# A nanobody at the strand surface of a YmaF family protein

The target is a YmaF family protein from Bacillota, possibly a single domain of it: MGFGFRPGGQRPPIKTHVHNYRTLTSFDVWHTHGMAGVTSPTINPGPRHVHSMEGKTTLVNGHVHSYKNITGPAIPTRPGFHIHRYYGTVAIAGRLPHIHRYMGFTSEAPDDNS

The starting binder is a nanobody: QVKLQESGGGLVQPGGSLRLSCASSVPLSSFIAMGWYRQAPGKQRELVAGITSFGETHYADSVKGRFTISRDDAKNTVFLQMNSLTTEDTAVYYCNAFADDDYGEYDYWGQGTQVTVSS

This is the structural model for those sequences.
Amino acid sequence: MGFGFRPGGQRPPIKTHVHNYRTLTSFDVWHTHGMAGVTSPTINPGPRHVHSMEGKTTLVNGHVHSYKNITGPAIPTRPGFHIHRYYGTVAIAGRLPHIHRYMGFTSEAPDDNS
Amino acid sequence: QVKLQESGGGLVQPGGSLRLSCASSVPLSSFIAMGWYRQAPGKQRELVAGITSFGETHYADSVKGRFTISRDDAKNTVFLQMNSLTTEDTAVYYCNAFADDDYGEYDYWGQGTQVTVSS
Repeated sequence: MGFGFRPGGQRPPIKTHVHNYRTLTSFDVWHTHGMAGVTSPTINPGPRHVHSMEGKTTLVNGHVHSYKNITGPAIPTRPGFHIHRYYGTVAIAGRLPHIHRYMGFTSEAPDDNS
Repeated sequence: QVKLQESGGGLVQPGGSLRLSCASSVPLSSFIAMGWYRQAPGKQRELVAGITSFGETHYADSVKGRFTISRDDAKNTVFLQMNSLTTEDTAVYYCNAFADDDYGEYDYWGQGTQVTVSS
């Protein structure tokens, strides 16, 4: 009976994670949009990893805005867990062309390999 | 130069409350987000609560329901109301402000204020 025996040589896959996000855009042209989604898996694994986020806002006043962005680096919240800050500008859209700004924090997620 | 000054820390019994304040030398609209971090001896500094310039808030799961972050833009001040404190909340609490300008992203930090929860 031995410790650590690995008879096939296969390595387990590196676990990675995603975050949920939900926010409202800035109020511009007398409205705001909801913005929610799930980030990509971890980019550049490590204590300062990031995630990408992309999607479309909620439909308001007959239009949506597209967005694509990268979060800030991981911020510890408690041992083995973290969040990310994000901020940016949605793509121009609408019958009267305009933009909105957004900012927020992701949901908490476990660190990789935890 | 941006300066952040914390106040309101101290010694409190378990179950007690404290309110931390962070006064900024510049308008809070200068920042994308502000927050409170804490660090216990031998531990990593960790986010406790954050608030964006749009008023959206975030809390670490360990403090959710007990702590409330708020901002008073007229006073250039961010607050952390801490209720139902336990000994696990003992730490130095730091105010943070996050900005992005023409020269890049930057975090500003206060000097920290000690919170001690002890029976």

The site consists mostly of target strands, where Ile75, Ile83, Tyr87, Met103 and Phe105 offer nonpolar surface alongside the charged Arg78, Arg85 and Arg101. The nanobody meets it with all three CDR loops and part of its framework. Numbering is sequential along each chain rather than by an antibody scheme.

All structures and binding changes here are computed, and none has been confirmed by measurement. Each design is compared with the reference, the best design up to that point, which is initially the starting binder.

## CDR2, CDR3 and the target's aromatic residues

Binder Thr52 lies against target Met103 and Phe105, and binder Phe98 against target Arg85 and Tyr87. How would binding shift with Thr52→Phe/Phe98→Pro?

It would likely weaken greatly, and no reliable complex emerges. Phenylalanine may crowd position 52, while proline removes an aromatic face and constrains the CDR3 backbone. Either could be responsible. The reference stays.

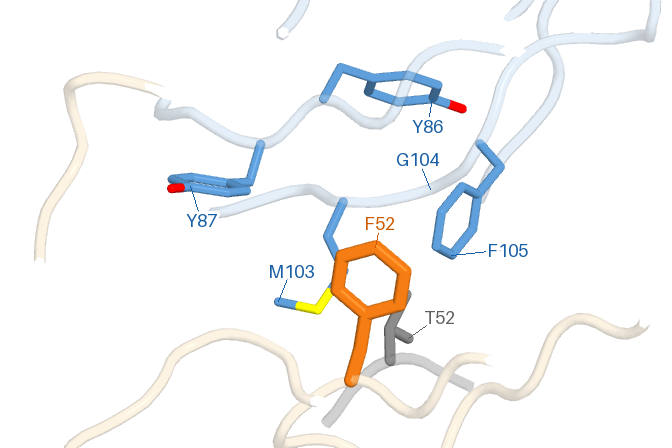
Thr52→Phe near target Tyr87, Met103 and Phe105, with the old side chain gray, the new one orange and target residues blue. In every panel, a dashed line is a polar contact in that particular model; the discussion ignores those that don't recur across predictions.

Binder Glu105 rests on target Tyr87 and hydrogen-bonds to it. What effect does Glu105→Leu have on affinity?

Predicted affinity falls sharply, and the mutation is dropped. The binder's placement becomes uncertain. Leucine could still touch a ring, but its side chain cannot accept a hydrogen bond, which may be the important loss.

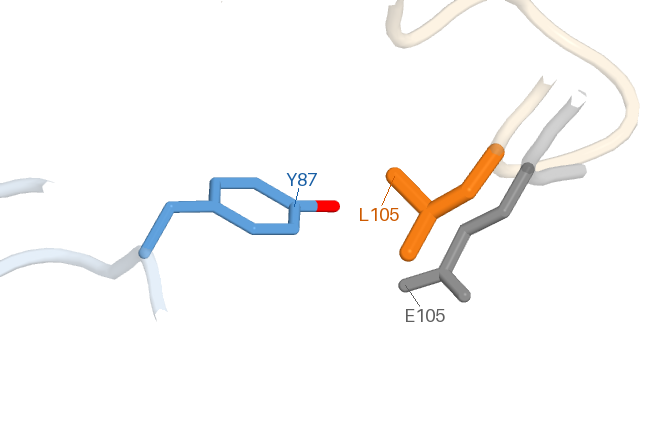
Glu105→Leu beside target Tyr87.

Binder Glu56 only grazes target Thr23, Leu24 and Phe105. Would Glu56→Lys be worth keeping?

No, modelled binding declines steeply, with no dependable pose. Such light contacts do not explain so large a change. Reversing the charge near an arginine-bearing surface is one possible cause.

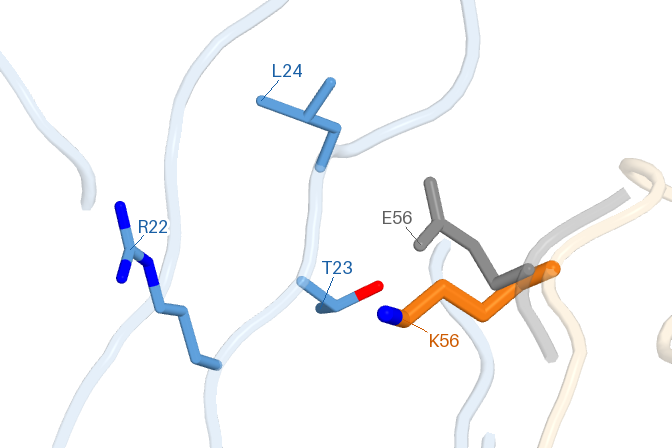
Glu56→Lys near target Arg22, Thr23 and Leu24.

Binder Phe98 and Glu105 both touch target Tyr87, the first also meeting Arg85 and the second supplying a hydrogen bond. Would Phe98→Gln/Glu105→Ile make the binder hold the target any differently?

Yes, far more weakly in the prediction, so neither mutation is kept. The model cannot place this design with confidence. An aromatic ring and a hydrogen-bond acceptor disappear together, and their shares of the loss cannot be separated.

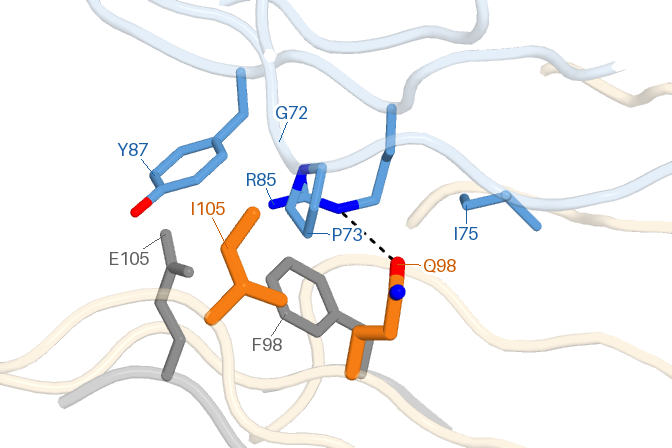
Phe98→Gln/Glu105→Ile with target Ile75, Arg85 and Tyr87.

## CDR1 and CDR3 around target Tyr87

Binder Ile32 nestles against target Tyr87 and Met103. Does Ile32→Val raise, lower or preserve binding?

It lowers computed binding greatly, and the reference is unchanged. No convincing arrangement of the two chains appears. Valine is just one carbon smaller, so looser packing is plausible, though it hardly accounts for the size of the effect.

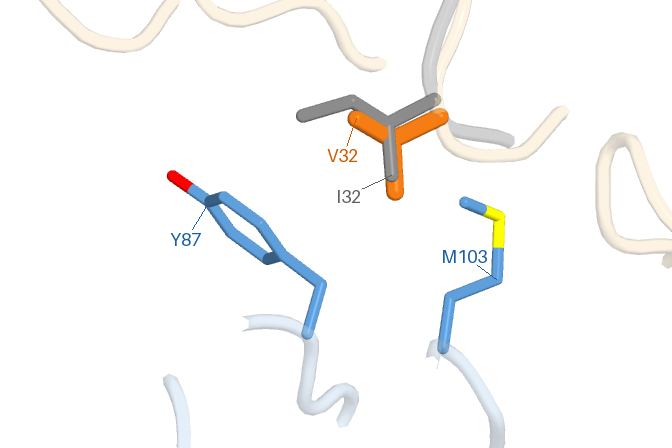
Ile32→Val with target Tyr87 and Met103.

Binder Glu105 reaches target Tyr87 with a hydrogen bond. How would binding shift with Glu105→Asp?

It would probably weaken a great deal, so glutamate stays. The docking is again uncertain. Aspartate keeps the charge but is one methylene shorter, suggesting that the position needs reach as well as an acceptor.

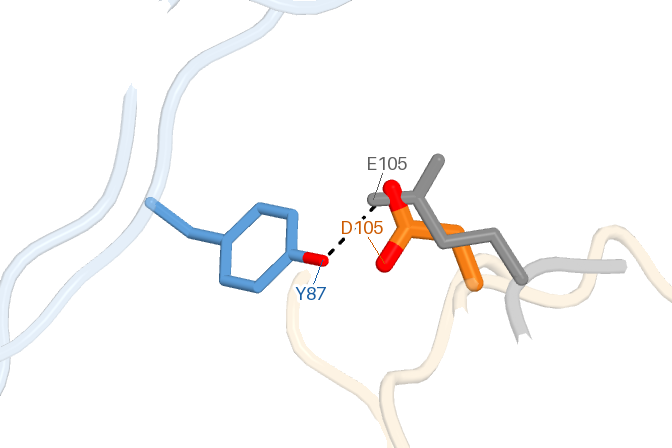
Glu105→Asp beside target Tyr87.

The ring of binder Phe98 sits against target Arg85 and Tyr87. What does Phe98→Leu alone do to affinity?

Expected affinity drops heavily, and the design is set aside without a trustworthy pose. Hydrophobicity alone seems insufficient. A flat aromatic face can lie against arginine's guanidinium group or a tyrosine ring in a way that branched leucine cannot.

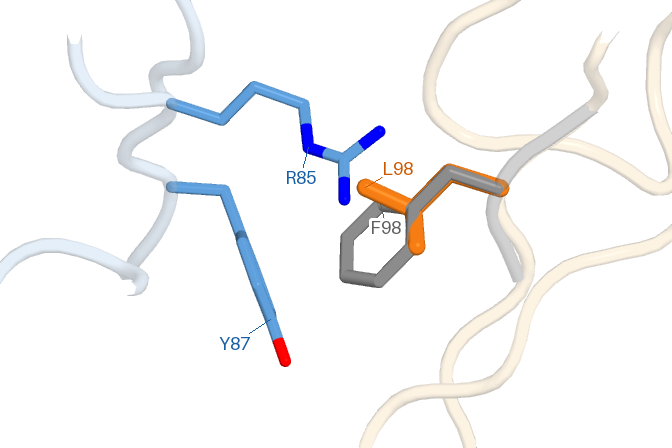
Phe98→Leu, laid onto the earlier design's pose, with target Arg85 and Tyr87.

Binder Ile32 makes nonpolar contact with target Tyr87 and Met103. Would Ile32→Lys be worth adopting?

No, predicted binding declines severely, and no clear binding mode remains. Lysine probably brings a charge that is costly to shield from water between these neighbours. Like valine, it also fails to reproduce isoleucine's shape.

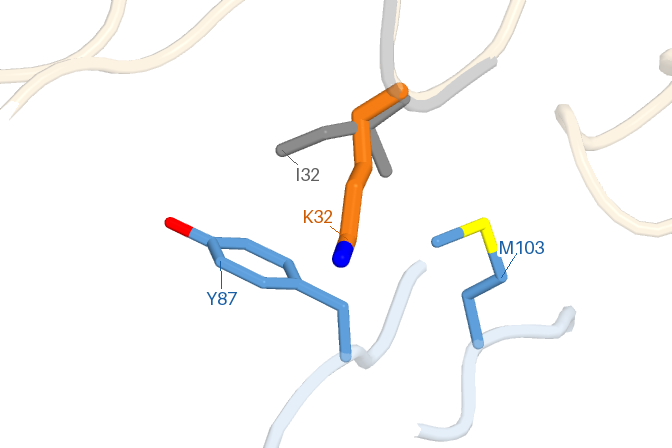
Ile32→Lys, laid onto the earlier design's pose, with target Tyr87 and Met103.

## CDR2 against target Met103 and Phe105

Binder Thr52 is a small residue touching target Met103 and Phe105. Would Thr52→Tyr change how the binder holds the target?

Yes, it is predicted to bind much more weakly, so threonine stays. The complex is too uncertain to read contacts from, but a bulky ring may simply not fit here.

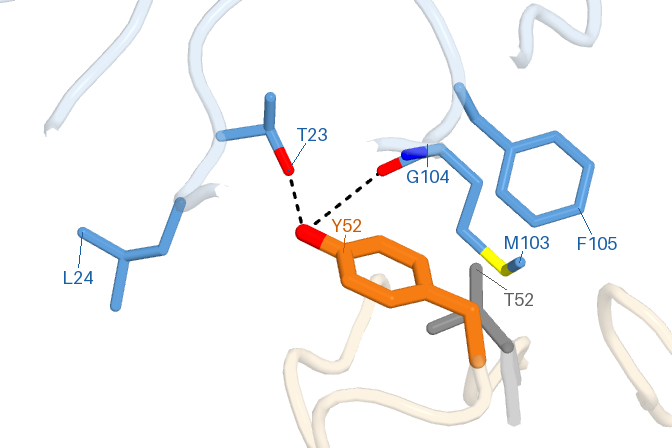
Thr52→Tyr near target Leu24, Met103 and Phe105.

Binder Phe54 contacts target Ser26, Arg101 and Met103, while binder His58 contacts target Ile83 and Phe105. Does Phe54→Ile/His58→Leu raise, lower or preserve binding?

It lowers modelled binding drastically, and both mutations are discarded. The binder finds no well-defined position. Two flat rings give way to branched side chains, which may fit this surface less well, although neither change is tested alone.

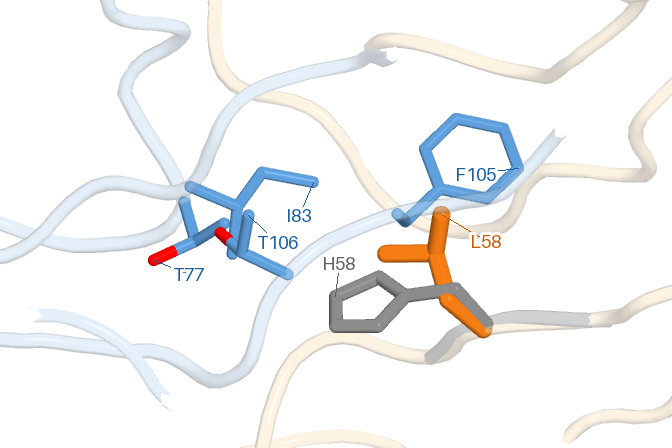
His58→Leu, laid onto the earlier design's pose, with target Thr77, Ile83 and Phe105.

Binder Thr52, next to target Met103 and Phe105, has already been changed to phenylalanine as part of a pair. How would binding shift with Thr52→Phe alone?

It would likely weaken greatly, again without a credible pose, and the starting binder remains the reference. This mutation is therefore enough for a large predicted loss without Pro98. The matching result for tyrosine points to limited room.

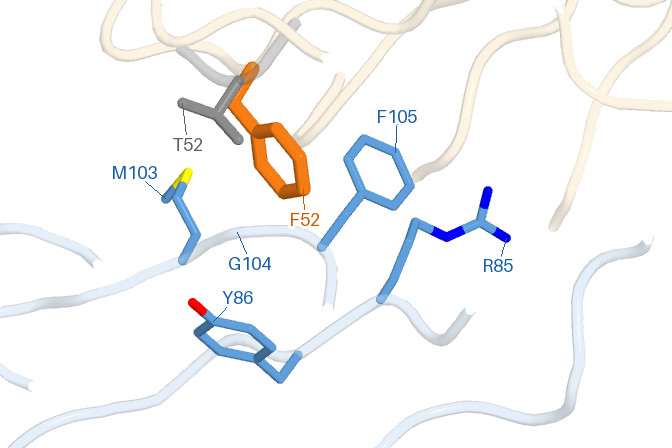
Thr52→Phe with target Arg85, Met103 and Phe105.

## The CDR loops around target Arg85 and Met103

Binder Phe98 spans target Arg85 and Tyr87. What is the effect of Phe98→Trp on affinity?

Predicted affinity increases greatly, and this design becomes the reference. Trp98 keeps both contacts and adds target Tyr86. Its broader indole probably covers more of the strand while retaining the aromatic face that leucine, glutamine and proline lack. The gain comes even though binder His58 loses contact with target Ile83 and binder Asp61 loses its salt bridge to target Arg78.

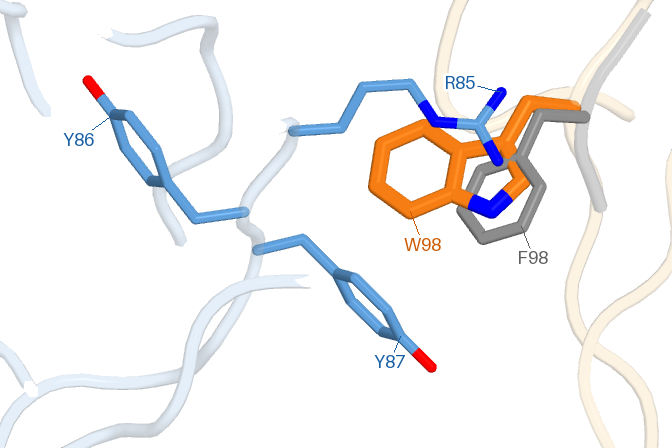
Phe98→Trp with target Arg85, Tyr86 and Tyr87.

Binder Ala33 touches target Phe105, and binder Ser53 just brushes target Met103. Would Ala33→Ile/Ser53→Gly be worth keeping?

Yes, computed binding improves, and both mutations join Trp98 in the reference. Ile33 reaches target Arg85 and Gly104 as well as Phe105, while Gly53 remains marginal to the interface. Isoleucine may fill spare space and glycine may ease the loop's turn, but neither can be credited alone.

Elsewhere, binder Asn96 gains a hydrogen bond to target Arg85, and the His58 contact and Asp61 salt bridge return. Binder Leu47 and Ala60 lose touch with target Thr77, as does Asp61 with target Glu108.

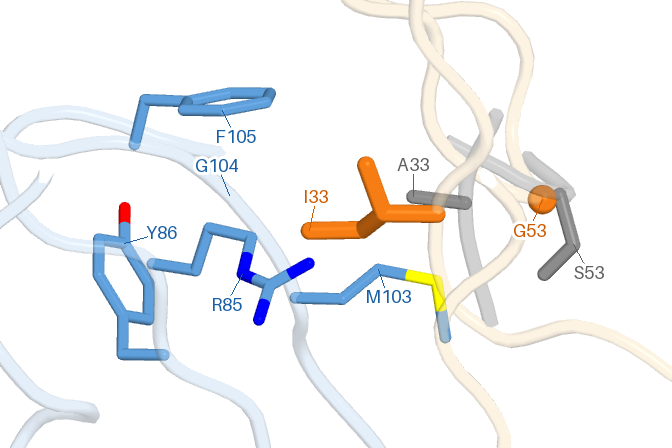
Ala33→Ile/Ser53→Gly with target Arg85, Met103, Gly104 and Phe105.

In this reference, binder Ile32 still meets target Tyr87 and Met103, and binder Glu56 hydrogen-bonds to target Thr23. Would Ile32→Val/Glu56→Trp alter binding?

Yes, it is expected to be weaker, so neither mutation is carried forward. Val32 keeps both partners, while Trp56 leans on target Leu24 and gives up the hydrogen bond. Binder Phe54 picks up target Tyr102 and binder Trp98 picks up target Gly72, but the Asp61 salt bridge is lost. The missing hydrogen bond or the smaller valine could each contribute, consistent with the earlier results at these positions.

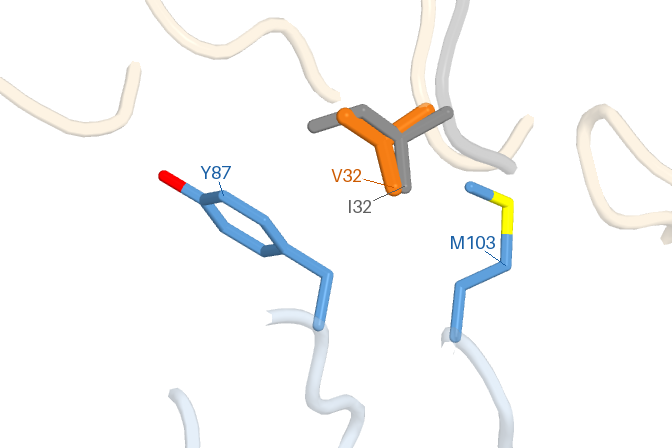
Ile32→Val with target Tyr87 and Met103.

Binder Trp98 covers target Arg85, Tyr86 and Tyr87, and binder Glu105 hydrogen-bonds to that same Tyr87. Does Trp98→Glu/Glu105→Val raise, lower or preserve binding?

It lowers predicted binding markedly, leaving no secure pose, and the reference holds. Glutamate might in principle pair with target Arg85, but that evidently does not offset removing both the indole and the acceptor at binder position 105.

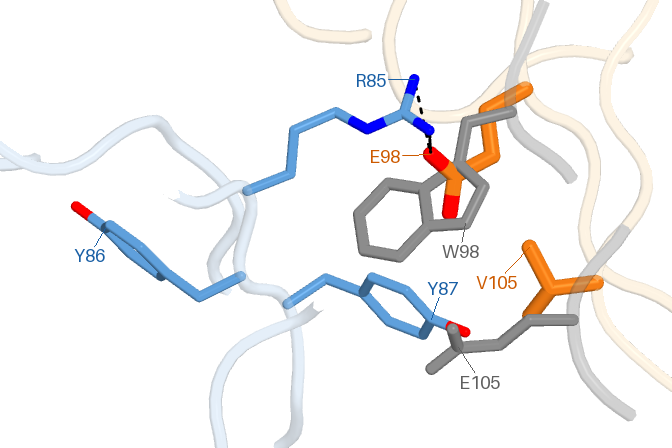
Trp98→Glu/Glu105→Val with target Arg85, Tyr86 and Tyr87.

## CDR2 beside target Ile83

Binder His58 lies against target Ile83 and Phe105. How would binding shift with His58→Trp?

It would probably strengthen, and the mutation is kept. Trp58 holds both contacts and extends to target Thr77. A larger, less polar ring likely suits this mostly hydrophobic patch. Binder Leu47, Thr52 and Phe54 gain contacts with target Ile75, Phe105 and Tyr102 respectively, while the salt bridge from binder Asp61 to target Arg78 disappears.

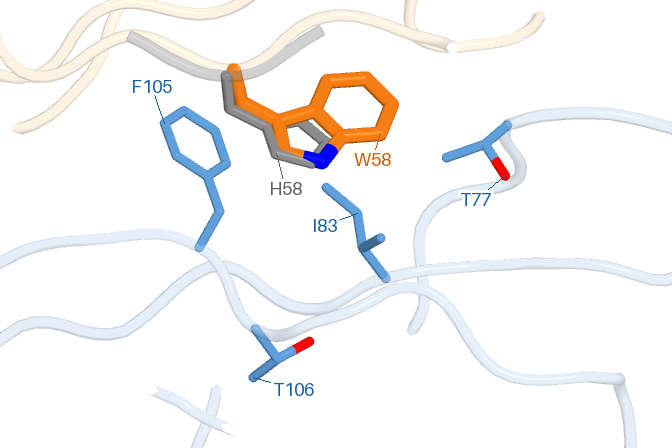
His58→Trp with target Thr77, Ile83 and Phe105.

## What the target asks of a binder

The best design overall carries Ala33→Ile/Ser53→Gly/His58→Trp/Phe98→Trp. It has a confidently modelled interface and is predicted to bind far better than the starting binder.

Its sequence is: QVKLQESGGGLVQPGGSLRLSCASSVPLSSFIIMGWYRQAPGKQRELVAGITGFGETWYADSVKGRFTISRDDAKNTVFLQMNSLTTEDTAVYYCNAWADDDYGEYDYWGQGTQVTVSS

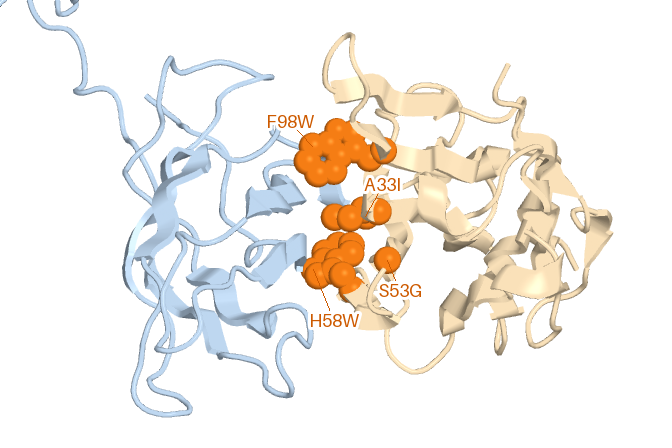
The whole final complex, with the target pale blue, the binder pale orange and side chains that differ from the start as orange spheres.

The predictions favor broad aromatic side chains at two binder positions: Trp98 over target Arg85, Tyr86 and Tyr87, and Trp58 over target Thr77, Ile83 and Phe105. They also favor isoleucine at binder position 32, a compact threonine at 52, and Ile33 with Gly53 as a pair. Binder Phe54 stays against target Arg101 and Met103, though its individual importance is untested.

Polar contacts surround this packing. Binder Glu105 hydrogen-bonds to target Tyr87 and appears to need both its length and its carboxylate, while binder Glu56 bonds to target Thr23. Among the positions never varied, binder Asp100 also bonds to target Tyr87, Asn96 and Asp107 engage target Arg85, and framework Leu47 makes a backbone hydrogen bond with target Pro76. The salt bridge to target Arg78 looks dispensable, since two improving designs lose it.

In the binder, the predictions argue against bulky rings at 52, nonaromatic residues at 98, shorter or nonpolar residues at 105, valine at 32, and lysine at either 32 or 56.